The surface of interest on large ribosomal subunit protein uL18, from Francisella tularensis subsp. mediasiatica, was a largely helical patch, rich in charged side chains with a few hydrophobic ones among them. The binder was an antibody Fv. All structures and changes in binding were computed by a model, not measured.

Target: MDKKTARLSRSKRTRIKLRELGHTRLCVYRTPRHVYAQVISGDGSTVLVAASTVEKDVKAKCKYTGNVESAAIVGEIIADRCKEKGISQVAFDRSGYKYHGRVKALVEAAREHGLQF

Starting binder: VH: QITLKESGPTLVKPTQTLTLTCTVSGFSVTENSVHWIRQPPGKALEWLGVILSSGVKLYNAAFMSRLTITKDNSKNQVVLTMNNMDPVDTATYYCARRQRGIRGLDYWGQGTLVTVSS VL: DIQMTQSPSSLSASVGDRVTITCKASQDVSDRLAWYQQKPGKAPKLLIYDASNRFTGVPDRFSGSGYGTDFTFTISSLQPEDIATYFCQQSFFRDYTFGQGTKLEIK

A model of the two together, with the target as the first chain:
């Protein structure tokens, strides 16, 4: 067995775990009036779960749609929808956003409702 | 050991503002949410609201016009303020924790009875 | 608000009996249902979360089941220390709501 084949065999468990973590990502988008969350497959081709303040049922739960309270509500909902799909662990993609305000509110609410990062 | 303890007045007059403090030990209010719940004598529990670890506050719609929840991270305390108290607000008031990953209130304070009467 | 209706409102049973309490939600709450035990003069204690998961330290005789709108709480063999009021609670919708409670007494 050459060195390359032996190294790949030894890394199999680690590579499987990294693919699982890198397979699904939580992406958060925000506009002045709305907050969006998507859980996307590792190759980026499929939105597995989504929640946003533009949805009629979500908007009805929010007094305002562009604030930290509505972001927390979206965080709750995305975590609940992930559980319904058997998704318990995601990687948070914070490229382009600082971890505060609406982004923090969404992610912390998702964590409190059982989504693992 | 995780504990929560409610403190504040046990008697208030109608129209006055109630202020209760939940002092927390064994976990940080920066890591877990703290909820407020009340139970009128002989009646069902009523969820009042929550302050999340992030500082975001969510209130029960029925109480949100009179209710403020704040926290002091350095003191590990959560404060409930409820305006314009009425005799129907007589209840035992609890603070409770919700830990990550468990969709239930896993630790409760012992509660404090607040009586609203003239 | 989501109404949580428990049945029965009270019951009496003998030590060793199997006790069943039901909880019905006015709307689908998925499995986001918890059960609490409250003894007189004490705060509630969490027994079951997510419909069927026992909380840490809760004896095996306590169990829960259900999904959607219809939920069941069971004590497989009633013990004297189980005298309490039992409450269900939904956490699917943000404004958490509790059932009115079921008072359990020993004959």
């Amino acid at each position: 067995m050459d060195k390359k084949t032996a190294r790949l065999s030894r890394s199999k468990r680690t590579r499987i775990k990294l693919r699982e973590l890198g397979h699904t990502r939580l992406c958060v988008y925000r506009t002045p009036r709305h907050v969006y969350a998507q859980v996307i497959s590792g190759d980026g081709s499929t939105v597995l779960v989504a929640a946003s303040t533009v949805e009629k049922d979500v908007k009805a739960k929010c007094k305002y749609t562009g604030n930290v309270e509505s972001a927390a509500i979206v965080g709750e909902i995305i975590a609940d929808r992930c559980k319904e799909k058997g998704i318990s662990q995601v990687a948070f993609d914070r490229s382009g956003y600082k971890y505060h305000g609406r982004v923090k509110a969404l992610v912390e609410a998702a964590r409190e409702h059982g989504l693992q990062f | 050991q995780i504990t929560l303890k409610e403190s504040g007045p046990t008697l208030v007059k109608p129209t006055q503002t109630l202020t209760l403090t939940c002092t927390v030990s064994g976990f940080s209010v920066t890591e877990n949410s703290v909820h407020w719940i009340r139970q009128p004598p002989g009646k069902a529990l009523e969820w009042l609201g929550v302050i999340l670890s992030s500082g975001v506050k969510l209130y029960n719609a029925a109480f949100m016009s009179r209710l403020t929840i704040t926290k002091d991270n350095s003191k590990n305390q959560v404060v409930l303020t409820m305006n314009n108290m009425d005799p129907v607000d007589t209840a035992t008031y609890y603070c409770a924790r919700r830990q990550r990953g468990i969709r239930g209130l896993d630790y409760w304070g012992q509660g404090t009875l607040v009586t609203v009467s003239s | 608000d989501i109404q949580m209706t428990q049945s029965p409102s009270s019951l009496s049973a003998s030590v060793g009996d199997r006790v069943t309490i039901t909880c019905k939600a006015s709307q689908d709450v998925s499995d986001r249902l918890a059960w609490y035990q409250q003894k007189p003069g004490k705060a509630p204690k969490l027994l079951i979360y997510d419909a069927s998961n026992r909380f840490t330290g809760v004896p095996d005789r306590f169990s829960g089941s259900g999904y959607g709108t219809d939920f069941t709480f069971t004590i497989s063999s009633l013990q004297p220390e189980d005298i309490a009021t039992y409450f269900c609670q939904q956490s699917f919708f943000r404004d958490y709501t509790f059932g009115q409670g079921t008072k359990l007494e020993i004959k």

Numbering is sequential along each chain. Binder residues are marked HC (heavy chain) or LC (light chain), and unmarked residues are the target's. Each variant was compared with its parent, the best design up to that point.

## Variant 1

With asparagine in place of LC Asp31, serine in place of LC Phe93 and leucine in place of LC Arg94, predicted affinity held about level. Neither design could be placed reliably on the target, and the parent was kept.

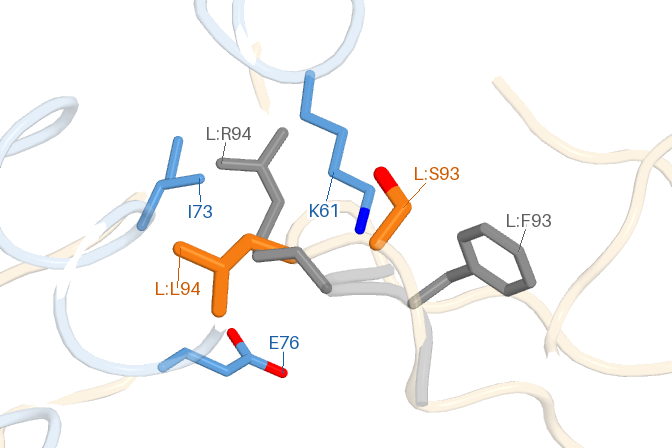
LC Leu94 and LC Ser93 (orange) over the old side chains (gray), with target Lys61, Ile73 and Glu76 (blue). The close-ups each come from a single predicted structure, whose polar contacts are dashed; a bond that most other predictions lack is treated as absent in the text.

## Variant 2

Alanine in place of HC Ser53, glutamine in place of HC Arg98 and tyrosine in place of LC Arg32 probably impaired modelled binding. Two positive charges were removed, but no dependable structure showed their role.

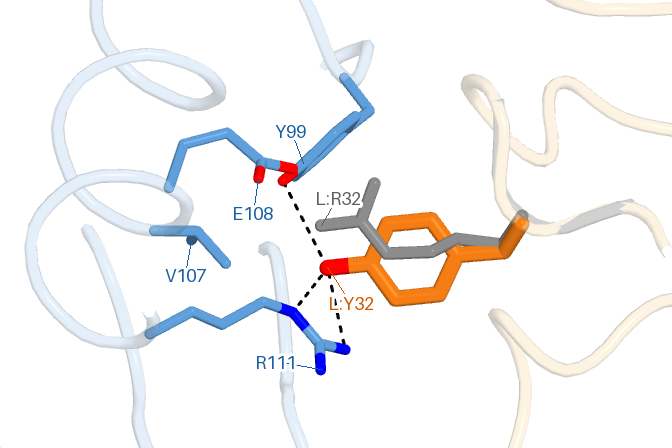
LC Tyr32 with Glu108 and Arg111, the parent overlaid on the new pose.

## Variant 3

For threonine in place of HC Ser54 and tryptophan in place of both LC Arg32 and LC Asp50, the predicted verdict was probably a weaker binder. Large rings in two light-chain loops left the binding position unresolved.

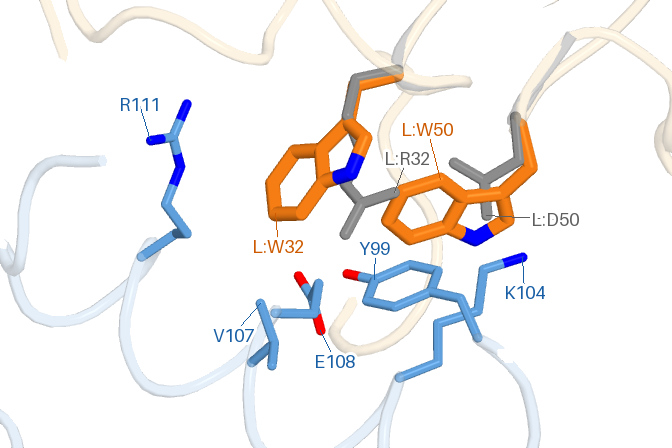
LC Trp32 and LC Trp50 with Tyr99 and Arg111, the parent overlaid on the new pose.

## Variant 4

With phenylalanine in place of LC Arg94, predicted affinity probably fell. Trading charge for a ring in CDR-L3 did not by itself settle the binder on the target.

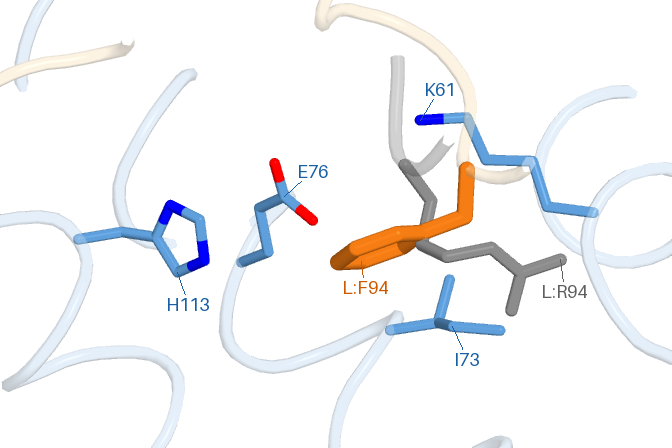
LC Phe94 with Lys61, Ile73 and Glu76.

## Variant 5

Glutamine in place of HC Arg98 probably weakened computed binding. This CDR-H3 charge may have been useful, although no contacts could be assigned.

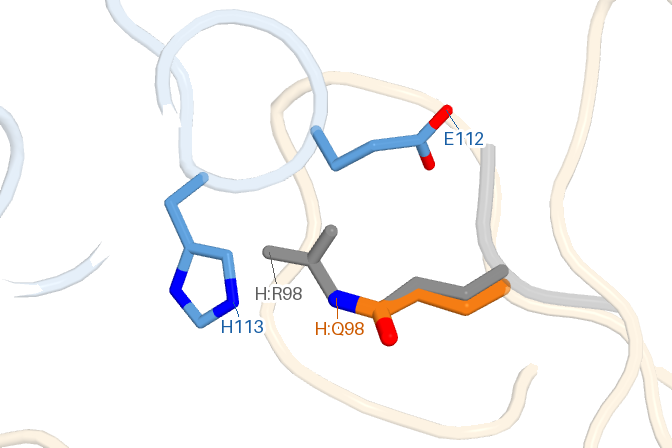
HC Gln98 with Glu112 and His113.

## Variant 6

Tyrosine in place of LC Arg32, in CDR-L1, was predicted to give a probably poorer binder. The complex remained too uncertain to supply a reason.

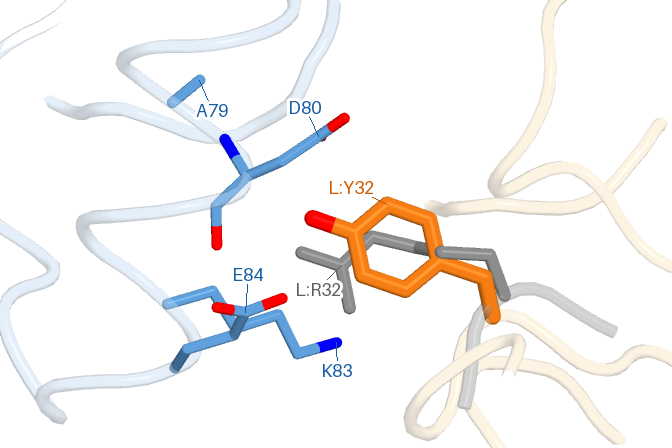
LC Tyr32 with Asp80 and Lys83.

## Variant 7

With tyrosine in place of both HC Leu52 and LC Phe93, methionine in place of HC Val56 and histidine in place of LC Arg32, predicted affinity probably declined. Despite bulkier CDR-H2 side chains, no clear interface emerged, and the starting design remained the parent.

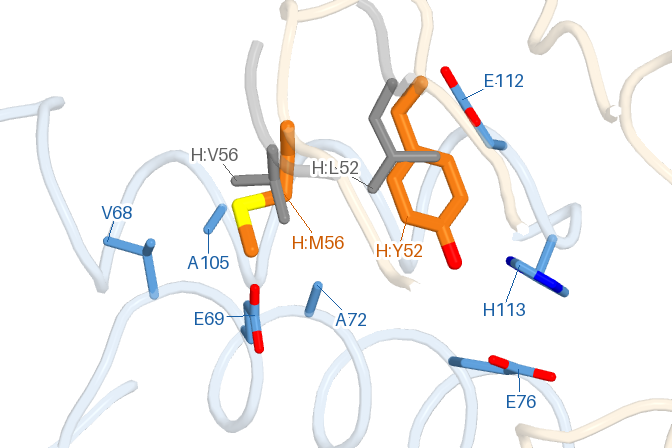
HC Met56 and HC Tyr52 with Val68, Ala72 and Glu112.

## Variant 8

Glycine in place of HC Ser54, tyrosine in place of LC Arg32 and phenylalanine in place of LC Arg94 greatly improved modelled binding. A well-defined interface appeared. The HC Gly54 backbone hydrogen-bonded to Lys104 and Glu108, LC Tyr32 hydrogen-bonded to Asp80, and LC Phe94 lay against Glu69 and Ile73.

Glycine plausibly let CDR-H2 approach the helix closely, while phenylalanine covered nonpolar surface. Each light-chain replacement had probably hurt alone, suggesting that the gain needed either the glycine or the combination. All three were carried forward.

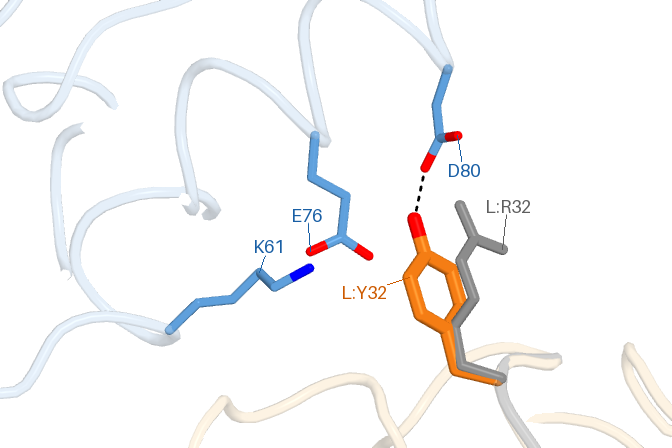
LC Tyr32 with Lys61, Glu76 and Asp80, the parent overlaid on the new pose.

## Variant 9

For tyrosine in place of HC Leu52, glutamate in place of HC Arg100, tryptophan in place of LC Phe92 and arginine in place of LC Phe93, the computed verdict was a weaker binder. Locally, the changes looked attractive: HC Glu100 turned a like-charge encounter with Arg111 into a salt bridge, HC Tyr52 reached Glu112, LC Trp92 reached Asp80, and LC Arg93 bonded to the Lys61 backbone. However, the binder shifted and CDR-H3 lost hydrogen bonds to His113 and the Glu112 backbone, perhaps outweighing those gains.

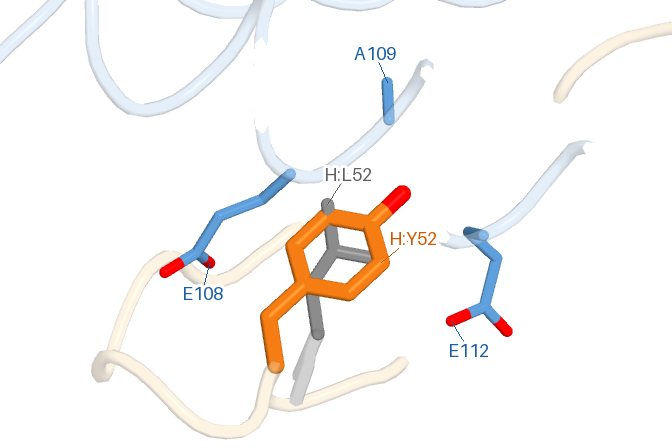
HC Tyr52 with Glu108 and Glu112.

## Variant 10

With tyrosine in place of LC Phe92, predicted affinity rose slightly. Both residues rested on Lys61 and hydrogen-bonded to it through their backbone, so the contacts did not explain the hydroxyl's benefit. This variant became the parent.

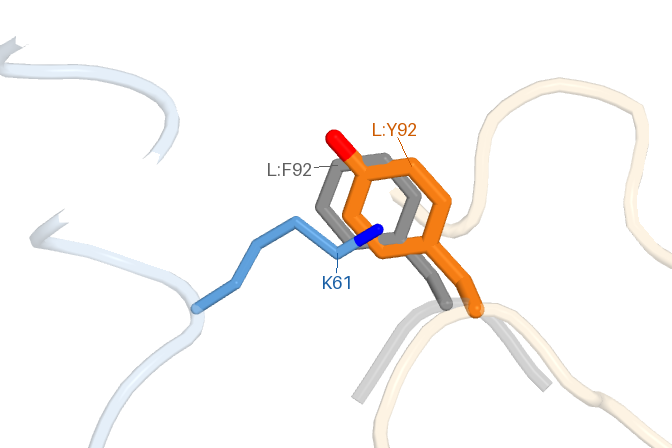
LC Tyr92 with Lys61.

## Variant 11

Isoleucine in place of HC Val56, tyrosine in place of HC Arg98, glutamate in place of HC Arg100 and asparagine in place of HC Arg103 severely impaired modelled binding. In the parent, HC Arg98 and HC Arg103 had formed salt bridges with Glu112 and Asp80, respectively. Stripping positive charge from a loop facing these acids may explain why no reliable complex remained.

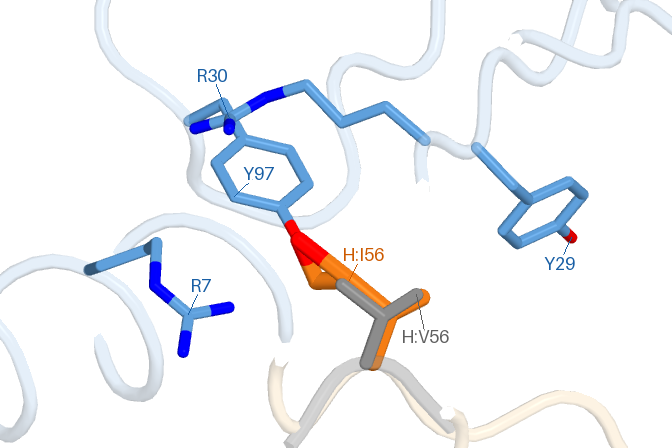
HC Ile56 with Tyr29 and Tyr97, the parent overlaid on the new pose.

## Variant 12

Glutamate in place of HC Gln99, phenylalanine in place of LC Ser91 and serine in place of LC Asp95 gave a binder predicted to be about equivalent. The salt bridges from LC Asp95 to Lys63 and HC Arg103 to Asp80 disappeared, possibly offset by new hydrogen bonds to His113 from HC Arg103 and the LC Phe91 backbone. HC position 99 had no lasting contact either way. The parent was kept.

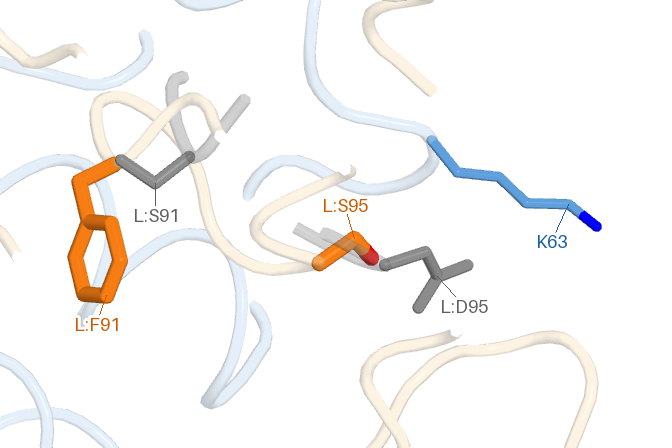
LC Phe91 and LC Ser95 with Lys63.

## Variant 13

With leucine in place of HC Val29, tyrosine in place of HC Asn32, phenylalanine in place of LC Tyr92 and arginine in place of LC Phe93, predicted affinity rose. The restored LC Phe92 lay against Ala60 as well as Lys61, though without the backbone hydrogen bond, and LC Arg93 maintained contact with Lys61. HC position 29 still lacked a steady partner, and HC position 32 still only grazed Glu112.

The benefit may have been indirect, since HC Arg98 gained a salt bridge with Glu76 and the HC Gly101 backbone bonded to Lys83. All four replacements were carried forward.

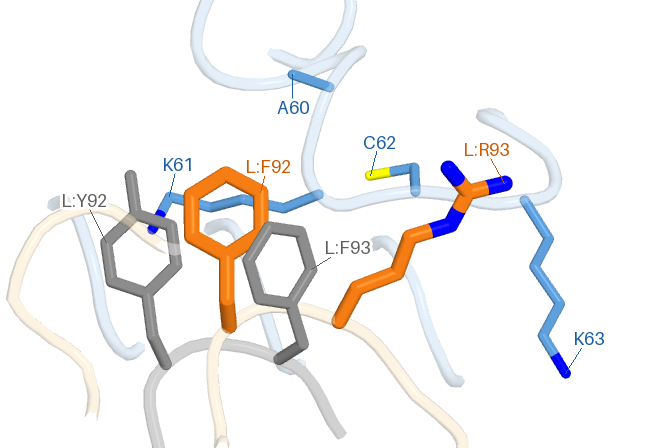
LC Arg93 and LC Phe92 with Ala60 and Lys61.

## Variant 14

Proline in place of HC Gly54, methionine in place of LC Gln27 and isoleucine in place of LC Arg93 sharply weakened computed binding, and the binder's placement became uncertain. Proline restricts the backbone and lacks an amide hydrogen, so it may have disrupted the bonding to Lys104 and Glu108, although it was not tested alone.

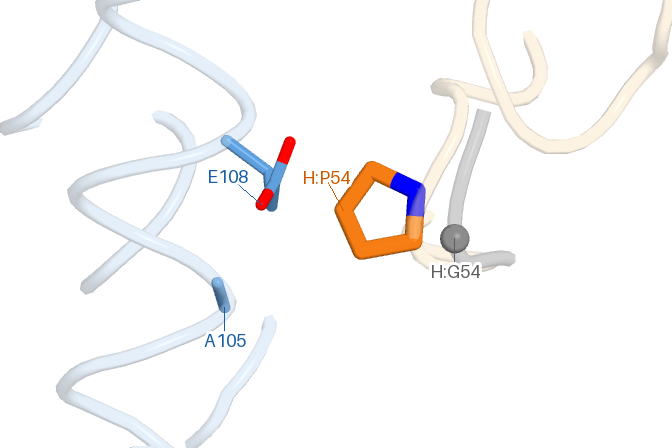
HC Pro54 with Ala105 and Glu108, the parent overlaid on the new pose.

## Variant 15

For arginine in place of HC Ser33, glutamine in place of HC Arg103, asparagine in place of LC Phe94 and threonine in place of LC Asp95, the predicted verdict was a far weaker binder. No dependable interface survived. The old residues had supplied, respectively, a hydrogen bond to Glu112, salt bridges to Glu76 and Asp80, cover for Glu69 and Ile73, and a salt bridge to Lys63. Their separate contributions could not be distinguished.

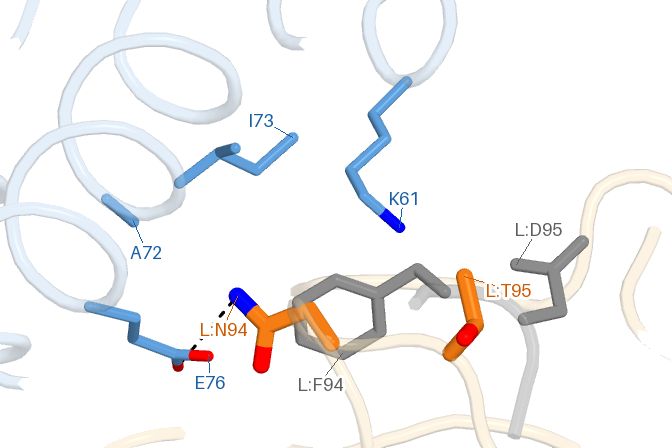
LC Asn94 and LC Thr95 with Lys61 and Ile73, the parent overlaid on the new pose.

## Variant 16

With leucine in place of HC Gly55, lysine in place of HC Leu58, glutamate in place of HC Arg100 and isoleucine in place of LC Arg93, predicted affinity fell steeply, and the complex became ill-defined. HC Leu58 had covered Val68 and Glu69, and HC Arg100 had bonded to the Arg111 backbone. Charge beside Val68 or crowding in the CDR-H2 turn could have contributed.

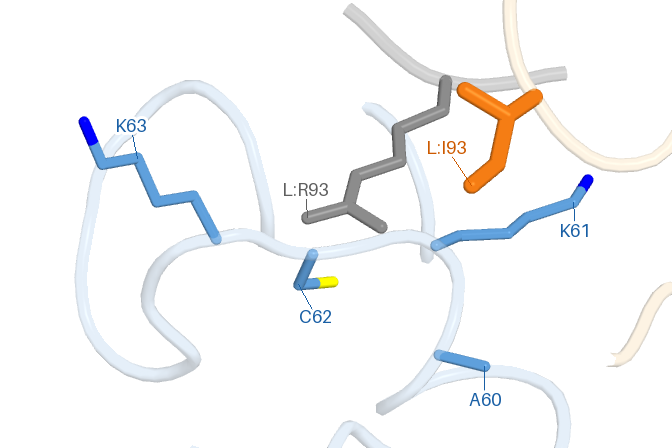
LC Ile93 with Ala60 and Lys61.

## Variant 17

Asparagine in place of each of HC Tyr32, HC Ser53 and HC Val56 greatly impaired modelled binding, leaving no trustworthy placement. HC Ser53 had hydrogen-bonded to Glu112, while HC Val56 had nestled against Lys104, Ala105 and Glu108. A polar amide plausibly suited that alanine and the neighboring hydrocarbon stems less well than valine did.

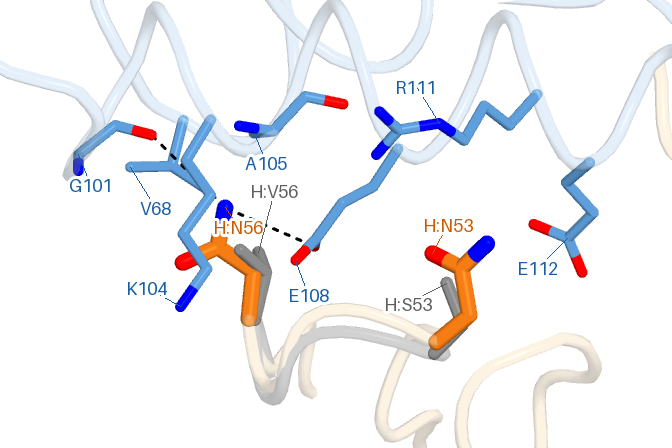
HC Asn56 and HC Asn53 with Ala105, Glu108 and Glu112.

## Variant 18

Aspartate in place of HC Glu31, alanine in place of HC Ser53, phenylalanine in place of LC Ser91 and serine in place of LC Asp95 yielded a binder computed to be roughly equivalent. The bonds from HC Ser53 to Glu112 and LC Asp95 to Lys63 vanished, but so did the aspartate's likely repulsion of Glu69. The binder shifted, and HC Arg100 paired with Glu108 while HC Arg98 released Glu76. These changes apparently balanced, and the parent was kept.

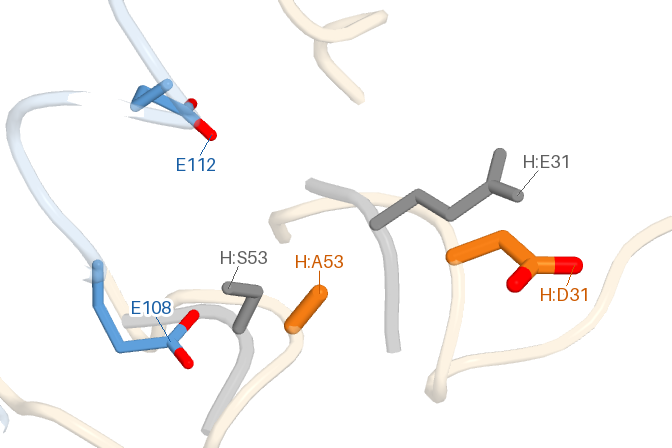
HC Ala53 and HC Asp31 with Glu108 and Glu112.

## Variant 19

With lysine in place of HC Tyr32, predicted affinity dropped sharply. Both residues merely brushed Glu112, so direct contacts did not explain the loss. Although some contacts formed elsewhere, CDR-H3 lost those from HC Arg98 to Glu76, HC Gly101 to Lys83 and HC Arg103 to His113, suggesting that tyrosine had supported that loop.

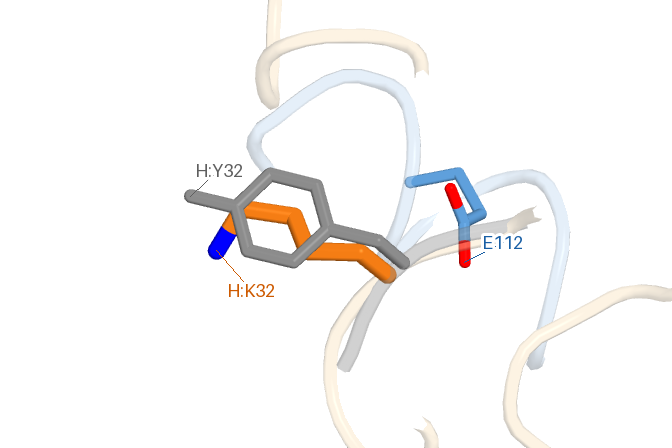
HC Lys32 with Glu112.

## The resulting design

Variant 13 was the best design, predicted to bind far better than the start. It differed from the start by HC Leu29, HC Tyr32, HC Gly54, LC Tyr32, LC Arg93 and LC Phe94.

Final binder: VH: QITLKESGPTLVKPTQTLTLTCTVSGFSLTEYSVHWIRQPPGKALEWLGVILSGGVKLYNAAFMSRLTITKDNSKNQVVLTMNNMDPVDTATYYCARRQRGIRGLDYWGQGTLVTVSS VL: DIQMTQSPSSLSASVGDRVTITCKASQDVSDYLAWYQQKPGKAPKLLIYDASNRFTGVPDRFSGSGYGTDFTFTISSLQPEDIATYFCQQSFRFDYTFGQGTKLEIK

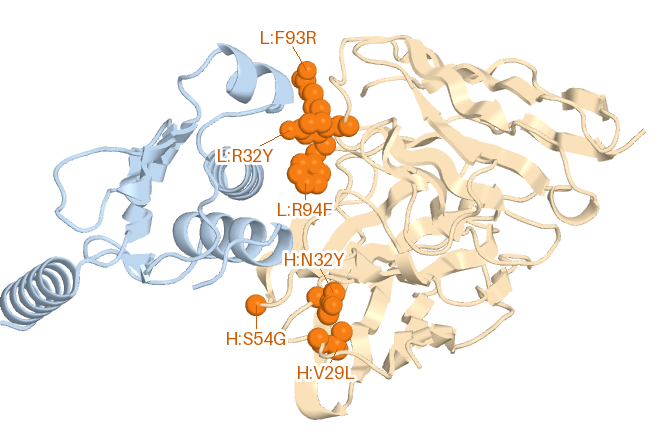
The final complex, with the target pale blue, the binder pale orange and side chains changed from the start as orange spheres.

The predictions favored a positive CDR-H3, with HC Arg98 and HC Arg103 facing the acidic patch of Glu76 and Asp80. In CDR-H2, they favored glycine at HC position 54 for close backbone bonding, with aliphatic HC Leu52, HC Val56 and HC Leu58 lying against the helices. Aromatic rings suited the light chain, with LC Tyr32 and LC Phe92 on Lys61 and LC Phe94 on Ile73. Small polar HC Ser33 bonded to Glu112, whereas HC Ser53 and LC Asp95 could be exchanged alongside other replacements at little predicted cost.

The clearest thing to avoid was lysine at HC position 32. On the weaker evidence of combined replacements, the predictions also disfavored removing CDR-H3 arginines, stiffening or crowding the CDR-H2 glycines, and putting polar side chains at the hydrophobic contacts.